Interviewer: The target is the toxin ParE1/3/4 from Alphaproteobacteria: MKLRYSRGALADLEEIFSYIARDNPRAAARLVERIERVSSLIADQPYIGMVTRNARVRRFPIGNYLIVYEIDVDEVIIQYVRHGARRRPWEGER

The starting nanobody, numbered sequentially like the target, is: QVQLVETGGGLVQPGGSLRLSCTASGFTLGDDLLTWYRQAPGKQRELVAVIVLDDDTKNYTDSVRGRFTISRDNTKNMVYLQMNSLKPEDTAVYYCNVYGDDSWGQGTQVTVSS

Designer: All structures and binding outcomes here are computed predictions, not measurements.

Interviewer: In the first trial, how would binding shift with glycine in place of the binder's Leu33 and arginine in place of its Tyr99? The leucine rests against target Arg37, Val38 and Leu41; the tyrosine packs and hydrogen-bonds with target Ser40, Leu41 and Asp44.

Designer: It would probably weaken sharply, and no reliable pose emerges. Losing both hydrophobic side chains likely leaves that target helix uncovered.

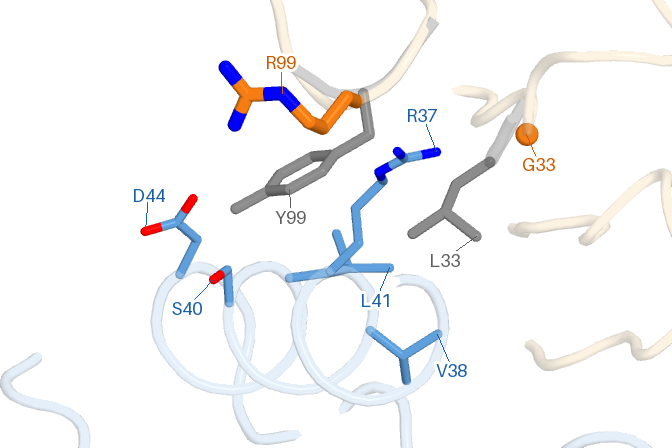
Gly33 and Arg99 overlaid on the starting pose near target Arg37, Leu41 and Asp44, with old side chains gray, new ones orange and target residues blue. Throughout, dashed lines are the polar contacts of just the one model drawn; a bond that most other predictions lack is treated as absent in the text.

Interviewer: Would binding be unaffected by asparagine in place of Asp31, which salt-bridges target Arg30, plus serine in place of Tyr99?

Designer: No, predicted binding drops. Asn31 only grazes target Arg30 and Arg37, and Ser99 makes no lasting contact, probably being too short.

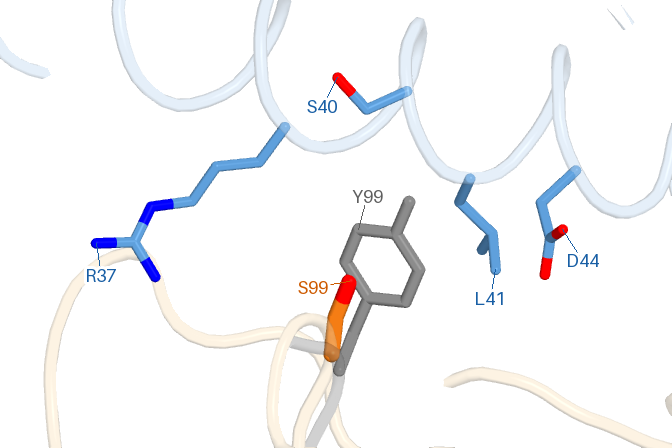
Ser99 with target Ser40, Leu41 and Asp44.

Interviewer: Would you expect asparagine in place of Asp31 to help alongside leucine in place of Asp54, which salt-bridges target Arg34?

Designer: No, predicted engagement seems unaffected. Asn31's backbone hydrogen-bonds to target Arg37, and Leu54 lies against Arg34. Both salt bridges appear dispensable, which points to Ser99 as the previous trial's problem.

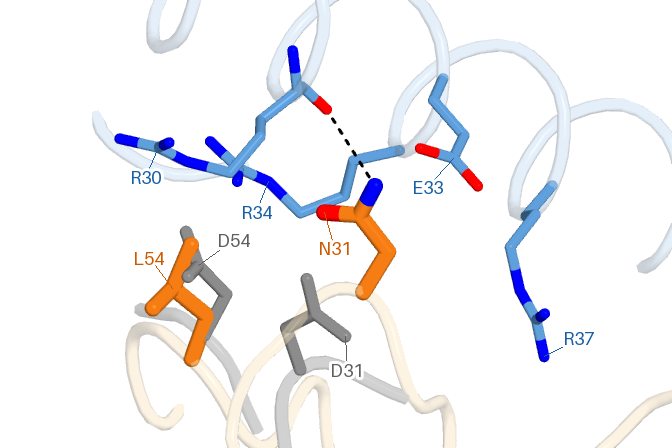
Asn31 and Leu54 with target Arg30, Arg34 and Arg37.

Interviewer: Does binding strengthen with methionine in place of Asn59, which touches target Phe60, and aspartate in place of Tyr99?

Designer: No, it is predicted to get much weaker. Met59 spreads across target Ile48 to Met50, Phe60 and Pro61, and Asp99 salt-bridges Arg37. But the tyrosine's contacts vanish and binder Thr57 loses target Ile62 and Gly63, probably outweighing those gains.

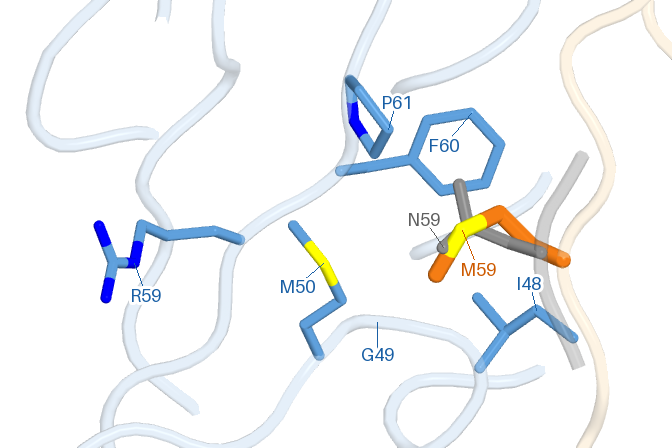
Met59 with target Ile48, Met50, Phe60 and Pro61.

Interviewer: Take glutamate in place of Asp32, which brushes target Arg37, and isoleucine in place of Val52, which contacts target Arg34 and Phe60. Is that a stronger binder?

Designer: Yes, stronger by prediction, so it becomes the parent, the design later trials build on. Glu32 still only brushes target Arg37, while Ile52 meets Arg34, Val38 and Ile62. Better hydrophobic filling is plausible, though neither mutation is isolated.

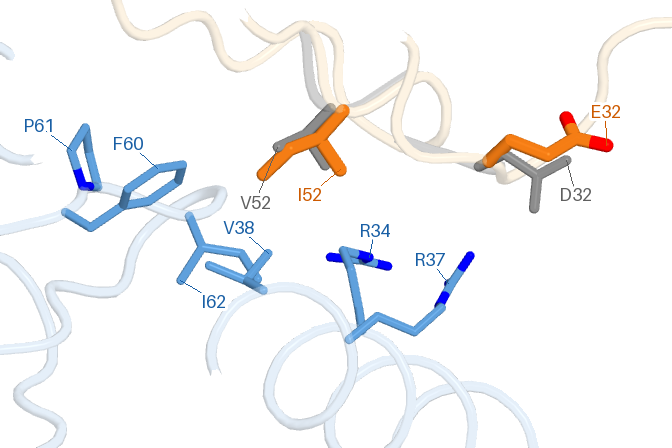
Glu32 and Ile52 with target Arg34, Arg37, Val38 and Ile62.

Interviewer: How would binding shift with tyrosine in place of Asp54, removing its bridge to target Arg34, and tryptophan in place of Tyr99?

Designer: Probably not at all, so the parent stays. Tyr54 leans on target Arg34. Trp99 covers Ser40, Leu41 and Asp44 and hydrogen-bonds to Ser40 and Arg37's backbone, suggesting another large aromatic can serve there.

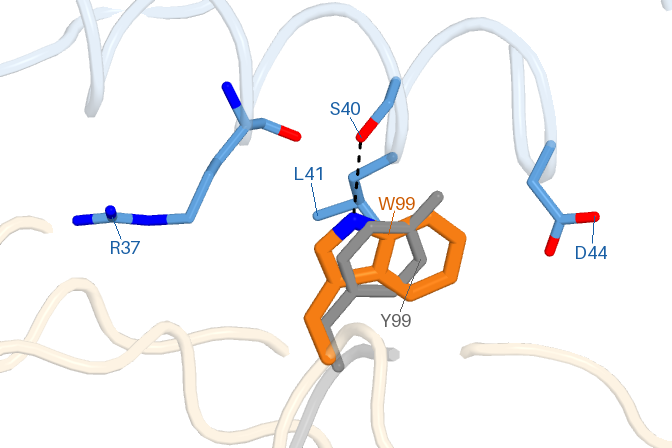
Trp99 with target Arg37, Ser40, Leu41 and Asp44.

Interviewer: Would binding be unaffected by tryptophan in place of Ile52, beside target Arg34, Val38 and Ile62, plus valine in place of Asn59, beside target Phe60?

Designer: No, computed binding drops steeply. Trp52 trades target Ile62 for Arg37, while Val59 touches Ile48, Phe60 and Pro61. Binder Leu33 and Val50 lose contacts with target Arg37 and Phe60 respectively, so the bulky ring may crowd its neighbors.

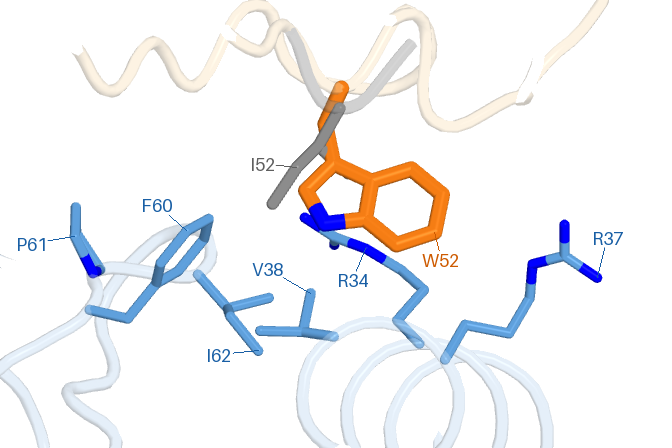
Trp52 with target Arg34, Arg37, Val38 and Ile62.

Interviewer: Would it help to have glutamate in place of Asn59, against target Phe60, and valine in place of Tyr99, against the target helix?

Designer: No, that should hinder engagement badly. Glu59 contacts target Phe60 and Pro61, but Val99 holds nothing steadily. Hydrophobicity without reach seems insufficient, and a charge on that nonpolar strand may also cost.

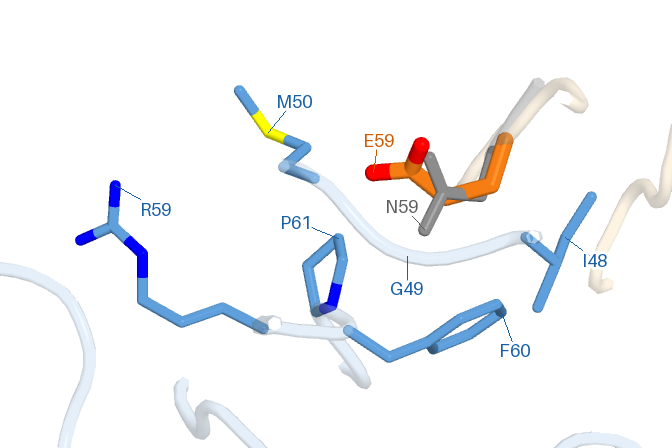
Glu59 with target Phe60 and Pro61.

Interviewer: Does binding strengthen with tryptophan in place of Asp54 and histidine in place of Asp55? Both aspartates salt-bridge target Arg34, and Asp55 also hydrogen-bonds to target Gly63's backbone.

Designer: No, modelled binding gets weaker. Trp54 packs against target Arg34 and Arg37, and His55 merely rests on Gly63. Binder Asp31 takes over bridging Arg34, but apparently cannot make up for the lost polar contacts.

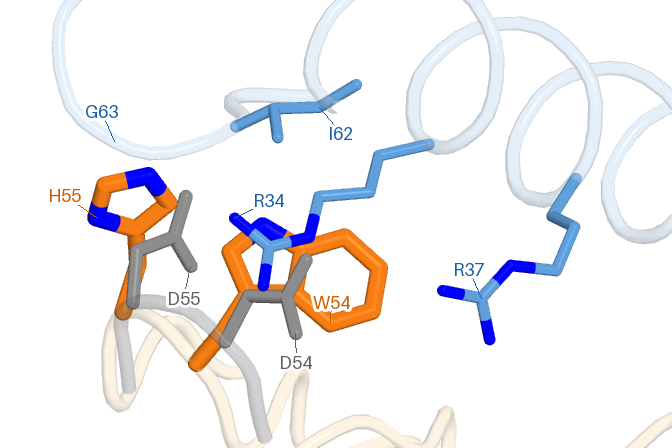
Trp54 and His55 with target Arg34, Arg37 and Gly63.

Interviewer: Is the binder stronger with aspartate in place of Leu33 and methionine in place of Ile52? Both original residues touch target Val38.

Designer: No, it is predicted to be far weaker, with no dependable pose. Burying a charge against target Val38 and Leu41 is the likely problem, though methionine may contribute.

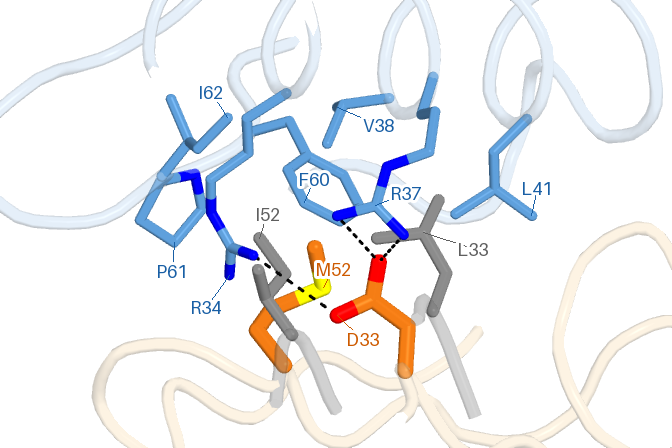
Asp33 and Met52 with target Val38, Leu41 and Ile62.

Interviewer: How would binding shift with tyrosine in place of Asp54 and asparagine in place of Asp55, the pair bridging target Arg34?

Designer: It would likely weaken. Tyr54 lies on target Arg34, but Asn55 only skims Ile62 and Gly63, seemingly giving up aspartate's bonds for little in return.

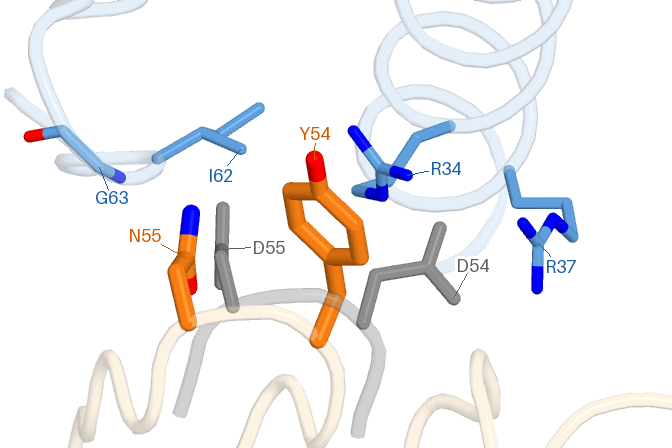
Tyr54 and Asn55 with target Arg34, Ile62 and Gly63.

Interviewer: Would tyrosine in place of both Asp54 and Asp55, again removing their bridges to target Arg34, leave binding unaffected?

Designer: No, predicted binding rises, making this the parent. Tyr55 hydrogen-bonds to target Arg34 and packs against it, Ile62 and Gly63; Tyr54 contacts Arg34 and binder Asp31 bridges it. Only position 55 differs from the previous trial, so tyrosine outdoes asparagine there, probably by combining reach, a broad ring and a hydroxyl.

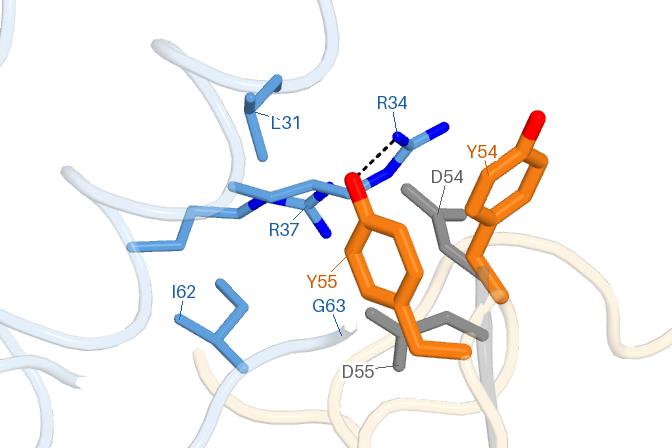
Tyr54 and Tyr55 with target Arg34, Ile62 and Gly63.

Interviewer: Would you expect help from glutamate in place of Asp31, now bridging target Arg34 and Arg37, and asparagine in place of Leu33, over target Val38 and Leu41?

Designer: No, it should hinder engagement severely, and no trustworthy pose appears. Glutamate preserves the charge, so I suspect the polar asparagine on that hydrophobic patch.

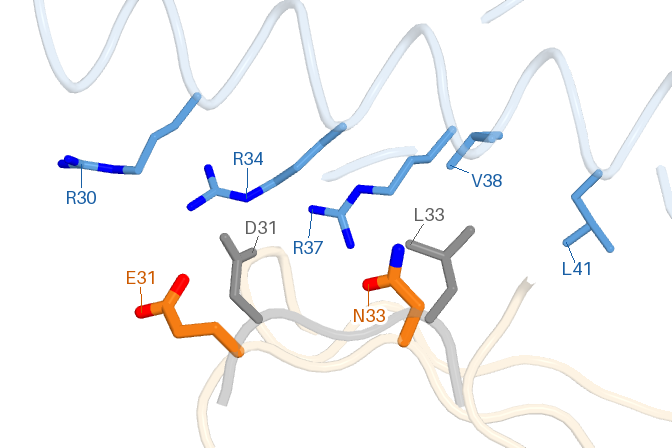
Glu31 and Asn33 overlaid on the parent's pose near target Arg34, Arg37, Val38 and Leu41.

Interviewer: At the same sites, does binding strengthen with asparagine in place of Asp31 and phenylalanine in place of Leu33?

Designer: No, computed binding gets much weaker. Asn31 hydrogen-bonds to target Arg34 without salt bridges. Phe33 keeps Arg37 and Val38 but misses Leu41, and binder Ile52 loses target Val38. Shape likely matters as well as hydrophobicity.

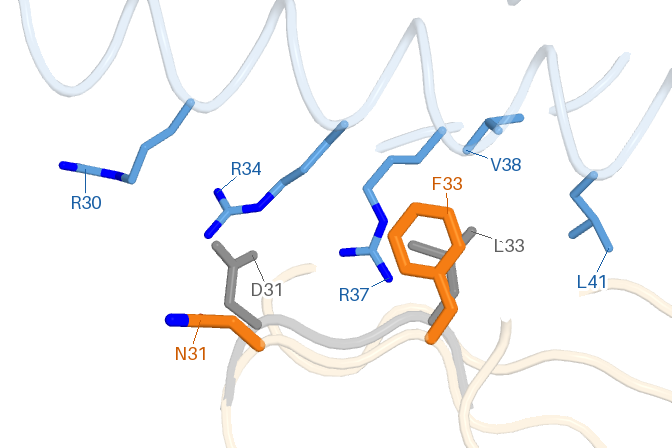
Asn31 and Phe33 with target Arg34, Arg37, Val38 and Leu41.

Interviewer: Is the binder stronger with asparagine in place of Glu32, which grazes target Arg37, and arginine in place of Tyr99, still on target Ser40, Leu41 and Asp44?

Designer: No, far weaker by prediction, with no credible pose. The ring is gone, and added positive charge probably suits this arginine-rich helix poorly.

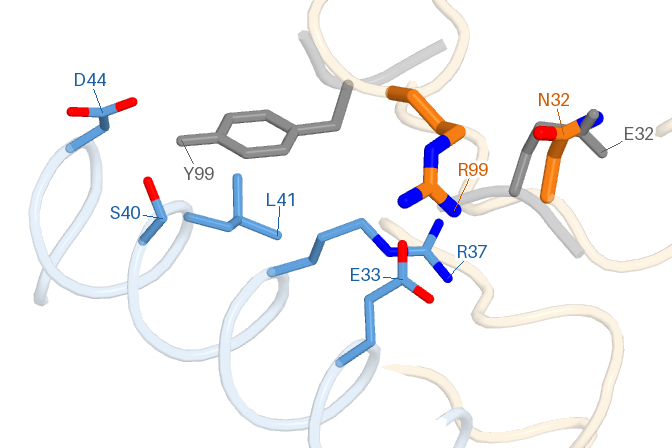
Asn32 and Arg99 overlaid on the parent's pose near target Arg37, Leu41 and Asp44.

Interviewer: How would binding shift with valine in place of Ile52, now touching target Val38, Phe60 and Ile62, and serine in place of Thr57, which rests on target Gly63?

Designer: It would probably strengthen, and this becomes the parent. Val52 keeps target Phe60 and Ile62, Ser57 hydrogen-bonds to Gly63's backbone, and binder Tyr54 moves from target Arg34 to Arg30. Smaller side chains may let the loop settle; the earlier isoleucine is evidently not essential.

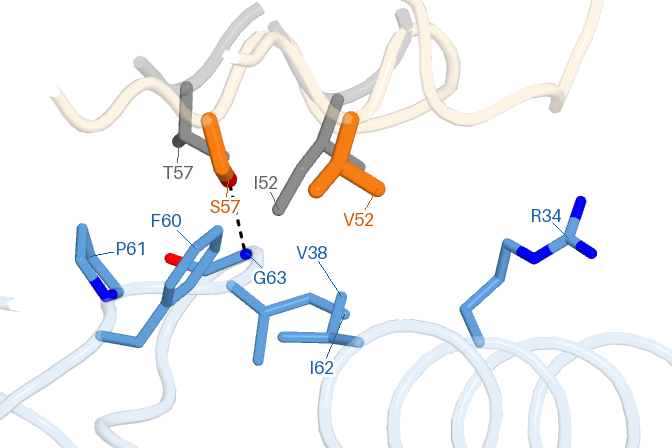
Val52 and Ser57 with target Phe60, Ile62 and Gly63.

Interviewer: Would binding be unaffected by phenylalanine in place of Leu33 and arginine in place of Tyr99? Together the originals cover the target helix from Arg34 to Asp44.

Designer: No, predicted binding drops sharply. Phe33 touches only target Arg37 and Leu41, while Arg99 forfeits the tyrosine's hydrogen bonds and sits near Arg37, where like charges probably repel.

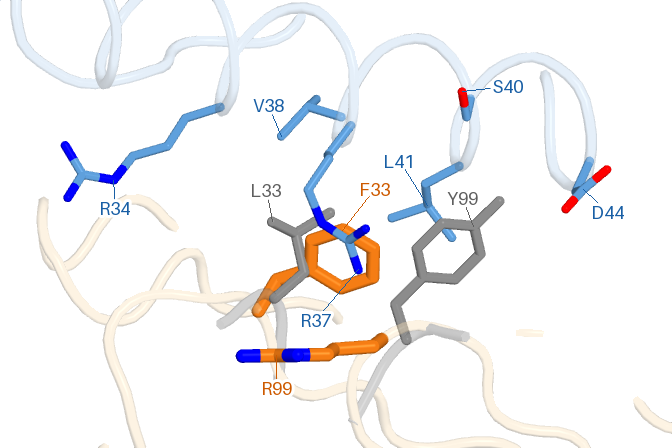
Phe33 and Arg99 with target Arg37, Leu41 and Asp44.

Interviewer: Which design is best overall?

Designer: The current parent, predicted to bind far better than the start, with a confidently modelled interface. It carries Glu32, Tyr54, Tyr55 and Ser57, with Val52 restored: QVQLVETGGGLVQPGGSLRLSCTASGFTLGDELLTWYRQAPGKQRELVAVIVLYYDSKNYTDSVRGRFTISRDNTKNMVYLQMNSLKPEDTAVYYCNVYGDDSWGQGTQVTVSS

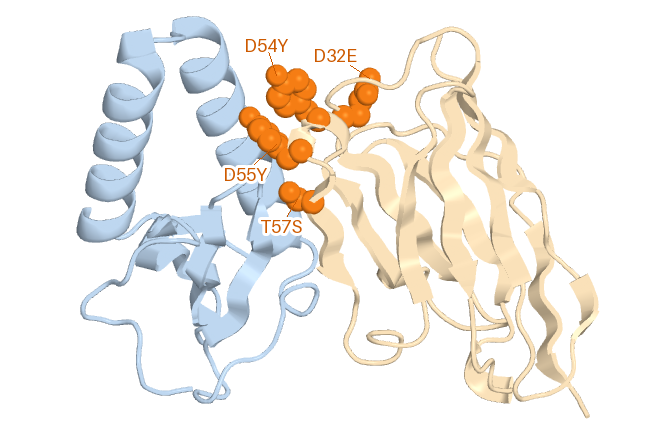
The final complex, with target pale blue, binder pale orange and side chains differing from the start as orange spheres.

Interviewer: What does this target want from a binder?

Designer: The predictions favor leucine at binder position 33, over target Val38 and Leu41, and a large hydrogen-bonding aromatic at 99, along target Ser40, Leu41 and Asp44. They favor valine or isoleucine at 52 near target Phe60 and Ile62, tyrosine at 55 between target Arg34 and Gly63, and serine at 57 reaching that glycine's backbone. Position 54 tolerates several chemistries, while Asp31 supplies a bridge to target Arg34.

Binder Leu47 and Val50 add hydrophobic cover over target Leu41 and Ile48, and binder Asp62 bridges target Arg58, though none is varied. Asn59 is worth keeping, but its replacements always accompany other suspect mutations.

With the caution that mutations come in pairs, the predictions argue against glycine, polar residues or phenylalanine at 33, small or charged residues at 99, tryptophan at 52, and asparagine or histidine at 55.